# Changing a minibinder against a Bacillota mRNA interferase

The target is an mRNA interferase from Bacillota, an enzyme that cleaves messenger RNA. Its binding site spans strands, loops and short helical stretches, with tyrosines set among lysines and arginines.

Target sequence: MSDCVMRGDIFYASLNHGIGSEQRGYRPVLIIQNNMGNKFSPTVIVAVITGKVHYKARLPTHCLLNLSPTLSIPSMVLLEQIITIDKRRLKKYAGRISEEEIILINKALSVSLGLEGL

Starting binder, 64 residues: SEDEMIDDLHVELNIADDKDDVAAMIRIGKELLAKLKRKIRVEGPDDIVEDDIAYYEELLARLQ

Predicted structure:
């Protein structure tokens, strides 16, 4: 179970060495790395998830999640907060986003990374 | 297991933080620090556990 990390999975992760207050803490993260990398790399690329949705601006890089049973409060993925972490920092599995949510995540990533000509 | 209890406390603290429940953060943070420090004493050094300890000590200092 813990060896199978897939793009679209949500894990709680220890980010206590990160930069910026929103990246630090023990918090849920979304796996955004391709699955070849997920299989063979000792690291994963993740996006930070926050439950502080009421205080966040609605940016094109922010995606609301429909995973309330898995994350106990409404949550938002921040696609501008992308980090690479050691797989050992991934802890409790928290669920998986839907295929519809993957489409929204991909668009938000493209905006964040300037792939849409923004 | 002790590791599962630590993971659950981490999650509970994150939920408390998301709700701005400072009293819960202090209570859970103190319990979590005690368990993490015990883990280091029993199992030996671990860089991720040490990062967690340092972060929660800094957090509790700011909240109190």

All structures and outcomes here come from a predictive model, not from measurement, and real binding may differ. Each design is made from the running best, initially the starting binder, and compared with it.

## Asn14Met

Binder Asn14, in helix 1, rests against target Tyr12 and hydrogen bonds to the backbone of Tyr26. What happens with methionine here?

Result: The change is predicted to impair binding and is dropped. Met14 touches target Tyr12 and Arg27, but its nonpolar side chain cannot replace the hydrogen bond, a likely cost. Binder Asp18 and Asp20 also lose their contacts.

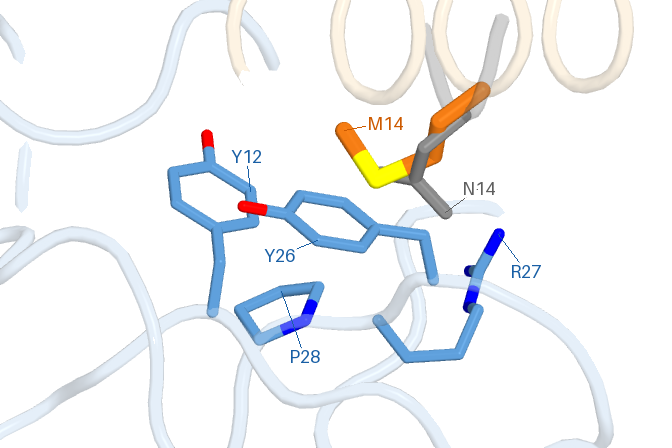
Asn14Met, with the old side chain gray, the new one orange, and target Tyr12, Tyr26, Arg27 and Pro28 blue. In every panel, a dashed line is a polar contact in that particular model; the text counts only contacts that most of the models share.

## Lys19Arg and Asp51Leu

Binder Lys19, in helix 1, has no lasting target contact. Asp51, in helix 3, touches target Asn16 and His17 and forms a salt bridge with Arg89. How do arginine and leucine fare?

Result: Predicted binding is reduced, so neither is kept. Arg19 only grazes target Ile73, and Leu51 scarcely reaches Asn16 and Arg89. The lost salt bridge is a plausible cause, though this design cannot separate the two changes.

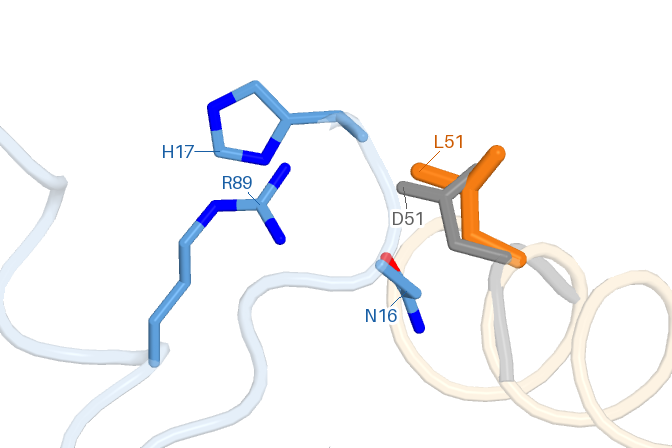
Asp51Leu beside target Asn16, His17 and Arg89.

## Asp47Glu

Binder Asp47, in helix 3, forms a salt bridge with target Arg88. Does a longer acid make a difference?

Result: The change is predicted to be neutral, and the running best stands. Glu47 has no steady partner on the target, suggesting that this salt bridge contributes little.

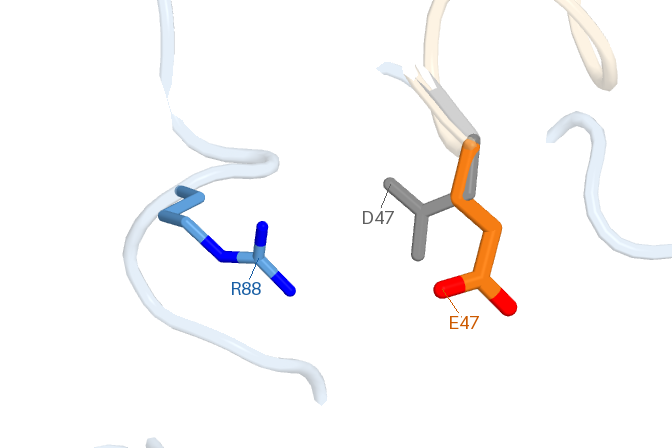
Asp47Glu with target Arg88.

## Asp20Tyr and Tyr55Ser

Binder Asp20, in a loop, pairs with target Lys52. Binder Tyr55, in helix 3, lies against target Asn16, Arg24 and Gly25. What if they become tyrosine and serine?

Result: Together they are predicted to be deleterious and are discarded. Tyr20 touches Lys52 and the target's own Tyr55, while Ser55 hydrogen bonds to target Asn16 but loses Arg24 and Gly25. Either the missing charge pair or the loss of the broad ring at position 55 could be responsible.

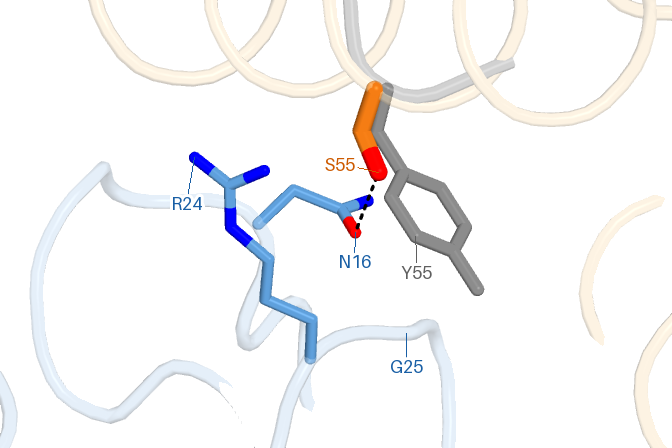
Tyr55Ser near target Asn16, Arg24 and Gly25.

## Asp18Pro

Binder Asp18, late in helix 1, sits against target Gly51. What does proline do here?

Result: Predicted binding is greatly reduced, and Asp18 stays. The binder can no longer be placed reliably on the target. Proline lacks the backbone NH used in helical hydrogen bonds, so it may distort this end of the helix.

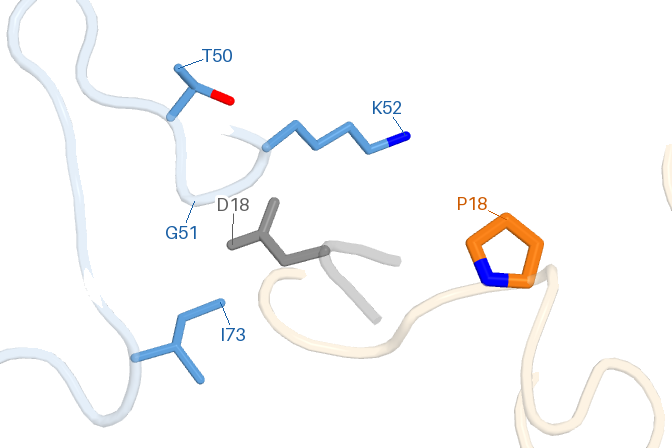
Asp18Pro laid onto the earlier design's pose, with target Thr50, Gly51, Lys52 and Ile73.

## Asp52Pro

Binder Asp52, in helix 3, hydrogen bonds to target Ser14 and Asn16. How does proline compare at this position?

Result: It is predicted to impair binding and is set aside. Pro52 only brushes those residues, and binder Asp47 and Ile48 lose contact with target Arg88. Proline probably both removes a useful hydrogen bond acceptor and disturbs the helix.

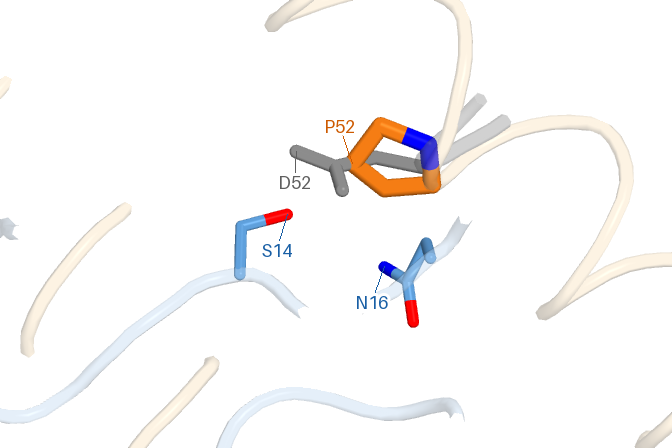
Asp52Pro beside target Ser14 and Asn16.

## Asp51Gln

Binder Asp51 touches target Asn16 and His17 and pairs with Arg89. What follows when an uncharged amide replaces the acid?

Result: Predicted binding is about the same, so Asp51 remains. Gln51 touches target His17 and hydrogen bonds to Arg89. A polar link to that arginine, which leucine cannot offer, may be enough without a charge.

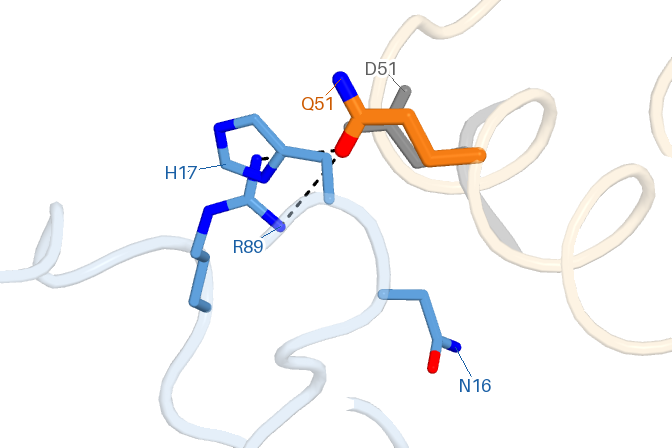
Asp51Gln with target Asn16, His17 and Arg89.

## His10Gln

Binder His10, in helix 1, leans on target Tyr26. What is the effect of glutamine?

Result: This change is predicted to be neutral and is not carried forward. Gln10 lies against the same tyrosine, so the contact apparently does not require a ring on the binder's side.

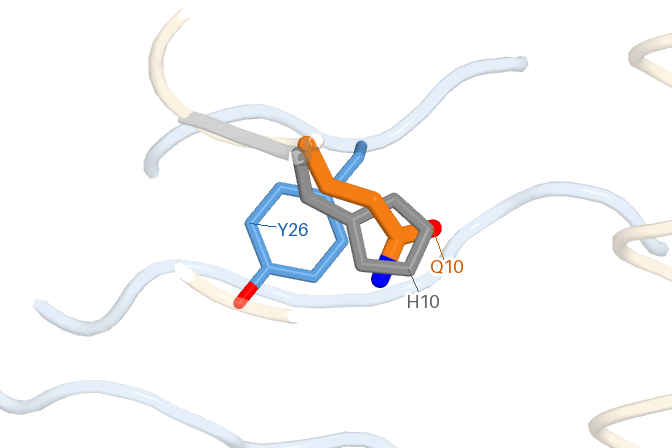
His10Gln next to target Tyr26.

## Val11Phe

Binder Val11, in helix 1, packs against target Tyr12. How does the design respond to phenylalanine?

Result: The change is predicted to be strongly deleterious, and valine stays. Phe11 still meets Tyr12, but the binder loses its salt bridges to target Lys92 and Lys52 and its contact with Gly51. The bulky ring probably shifts helix 1 away from its other partners.

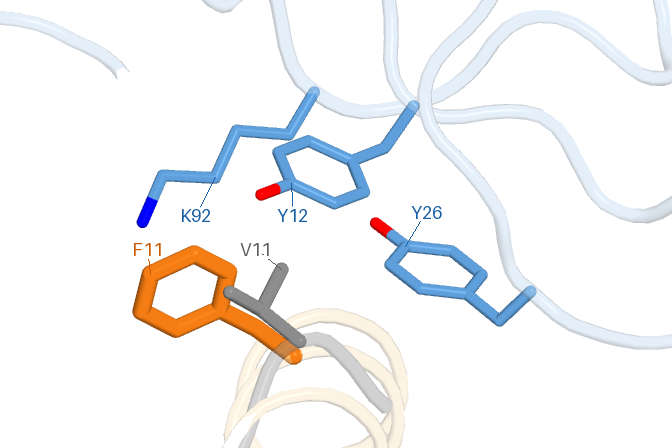
Val11Phe among target Tyr12, Tyr26 and Lys92.

## Asp52Glu

Binder Asp52 hydrogen bonds to target Ser14 and Asn16. What if its side chain grows by one carbon?

Result: Predicted binding is improved, and this design becomes the running best. Glu52 both hydrogen bonds to target Ser14 and packs against it, although the Asn16 bond and the salt bridge from binder Asp47 are lost. The extra reach may seat the carboxylate more comfortably against the serine.

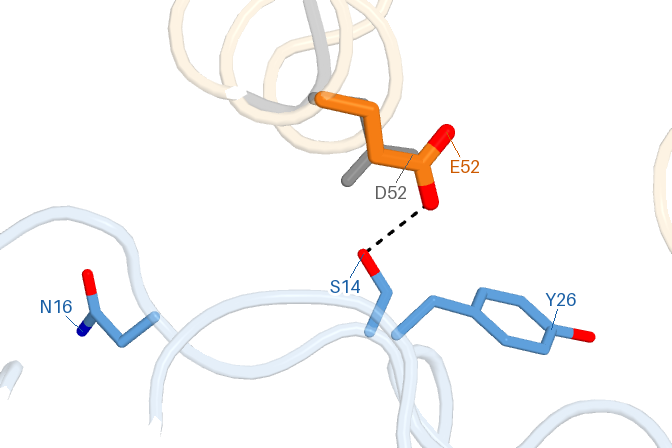
Asp52Glu with target Ser14, Asn16 and Tyr26.

## Asp17Glu and Asp18Ser

In the running best, binder Asp17 of helix 1 holds target Lys52 through a salt bridge and a backbone hydrogen bond. Asp18 hydrogen bonds to the backbone of target Gly51 and touches it and Ile73. What do glutamate and serine bring?

Result: The pair is predicted to be beneficial, and both join Glu52 in the running best. Glu17 makes only glancing contact with target Arg27 and Lys52, while Ser18 rests on Gly51. These sparser contacts do not explain the gain, and neither change can be credited alone.

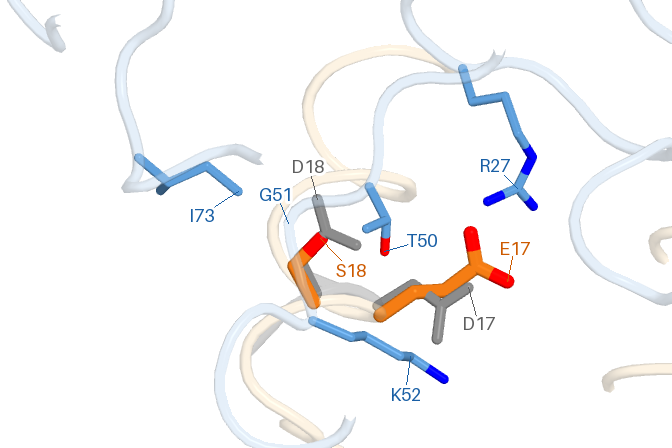
Asp17Glu and Asp18Ser near target Arg27, Thr50, Gly51, Lys52 and Ile73.

## Leu13Ala

Binder Leu13, in helix 1, makes no consistent contact with the target. Does trimming it to alanine matter?

Result: The change is predicted to improve binding and enters the running best. Ala13 has no steady target contact either, so the contacts offer no explanation. An indirect effect on how the helix sits is possible.

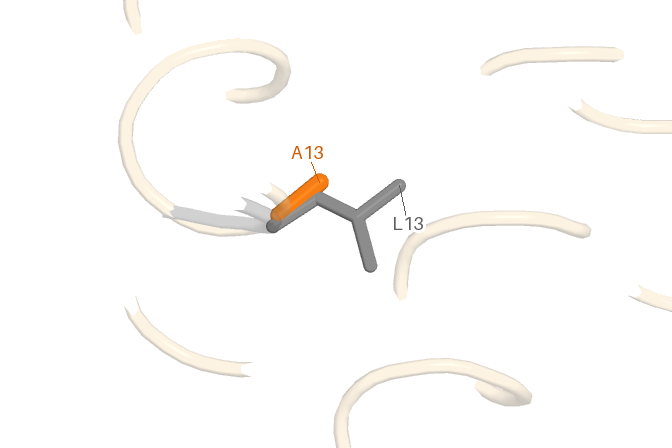
Leu13Ala, with no target residue close enough to draw.

## Lys19Leu

Binder Lys19 now lightly brushes target Ile73. What does a hydrophobic leucine do in its place?

Result: Predicted binding is essentially unchanged, and lysine is retained. Leu19 also just skims Ile73, probably too marginal a contact to bury much nonpolar surface.

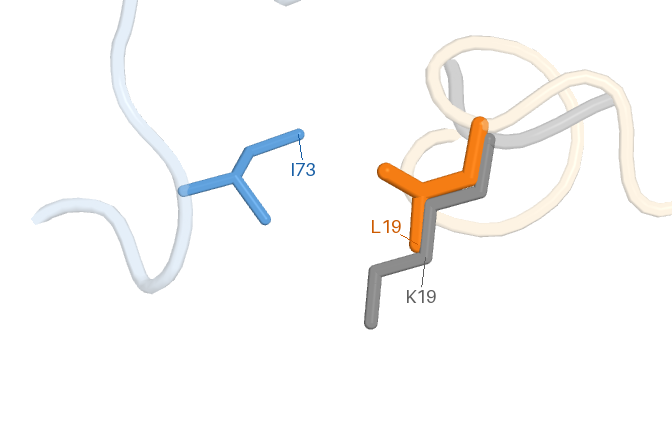
Lys19Leu with target Ile73.

## Asp7Leu and Ile15Arg

In helix 1, binder Asp7 hydrogen bonds to target Tyr26, and Ile15 grazes target Ser72 and Ile73. How does a design with leucine and arginine compare?

Result: It is predicted to impair binding severely and is discarded. Leu7 lies against target Tyr26 and Lys91, and Arg15 hydrogen bonds to Ser72, while binder Tyr55 loses a hydrogen bond to target Arg27. Lost hydrogen bonds may matter, as may making the binder more positive near a basic site, but neither change is tested alone.

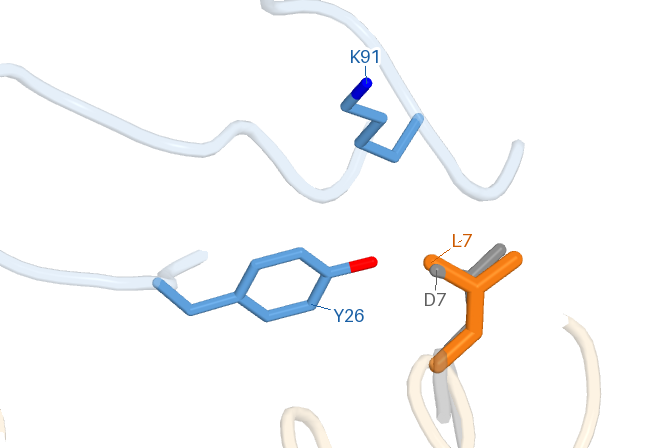
Asp7Leu beside target Tyr26 and Lys91.

## His10Val

Binder His10 still rests against target Tyr26. What happens with a short, branched valine?

Result: The change is predicted to be deleterious, so histidine stays. Val10 touches target Tyr12 and Tyr26. Some contacts appear elsewhere, but binder Asp7, Asp20 and Tyr55 lose hydrogen bonds. Since glutamine is tolerated, this position may prefer a longer, polar side chain without branching next to the helix backbone.

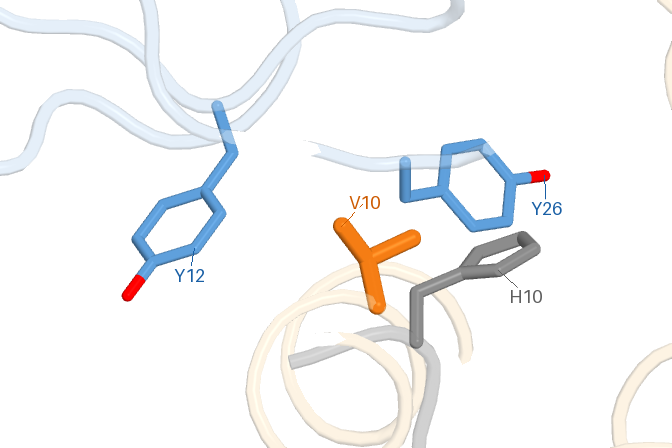
His10Val with target Tyr12 and Tyr26.

## Glu58Asp

Binder Glu58, in helix 3, forms a salt bridge with target Arg24. What does shortening the acid do?

Result: It is predicted to be neutral, leaving the running best in place. Asp58 keeps the salt bridge, perhaps because the flexible arginine accommodates either length.

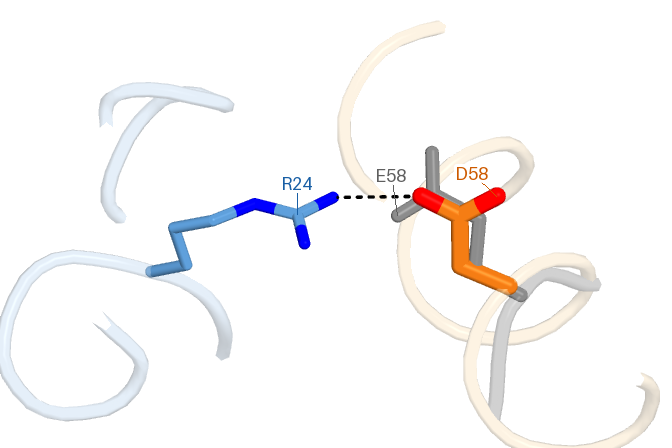
Glu58Asp next to target Arg24.

## The design with Leu13Ala, Asp17Glu, Asp18Ser and Asp52Glu

The overall best design carries these four changes. Its predicted binding is far better than that of the start, and its interface is modelled with confidence. In this complex, binder Glu17 forms a salt bridge with target Arg27.

Final sequence: SEDEMIDDLHVEANIAESKDDVAAMIRIGKELLAKLKRKIRVEGPDDIVEDEIAYYEELLARLQ

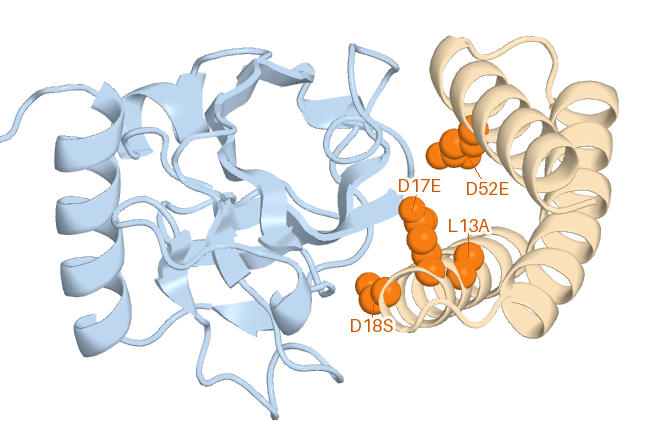
The whole final complex, with the target pale blue, the binder pale orange, and side chains that differ from the start as orange spheres.

## What does this target want from a binder?

The predictions favor an acidic binder with modestly sized side chains along helix 1, facing target Tyr12 and Tyr26. That means histidine or glutamine at binder position 10, compact valine at 11 and asparagine at 14. Around them, binder Asp7 hydrogen bonds to target Tyr26, Asp8 pairs with Lys92, and the loop's Asp20 hydrogen bonds to target Tyr55. Glu17 with Ser18 is favored, as is Ala13, for reasons the contacts leave unclear.

On helix 3, the predictions favor glutamate at 52 for target Ser14, a polar partner for Arg89 at 51, and either acid at 58 for Arg24. Binder Ile48 packs against target Arg88 and Arg89, while binder Tyr55 covers Arg24 and Gly25 and hydrogen bonds to Arg27. Positions 19 and 47 appear to matter little.

The predictions disfavor proline at helical positions 18 and 52, a bulky ring at 11, valine at 10 and methionine at 14. Trading the acids at 7, 20 or 51 for hydrophobic or aromatic residues also looks unfavorable, though that evidence comes only from paired changes.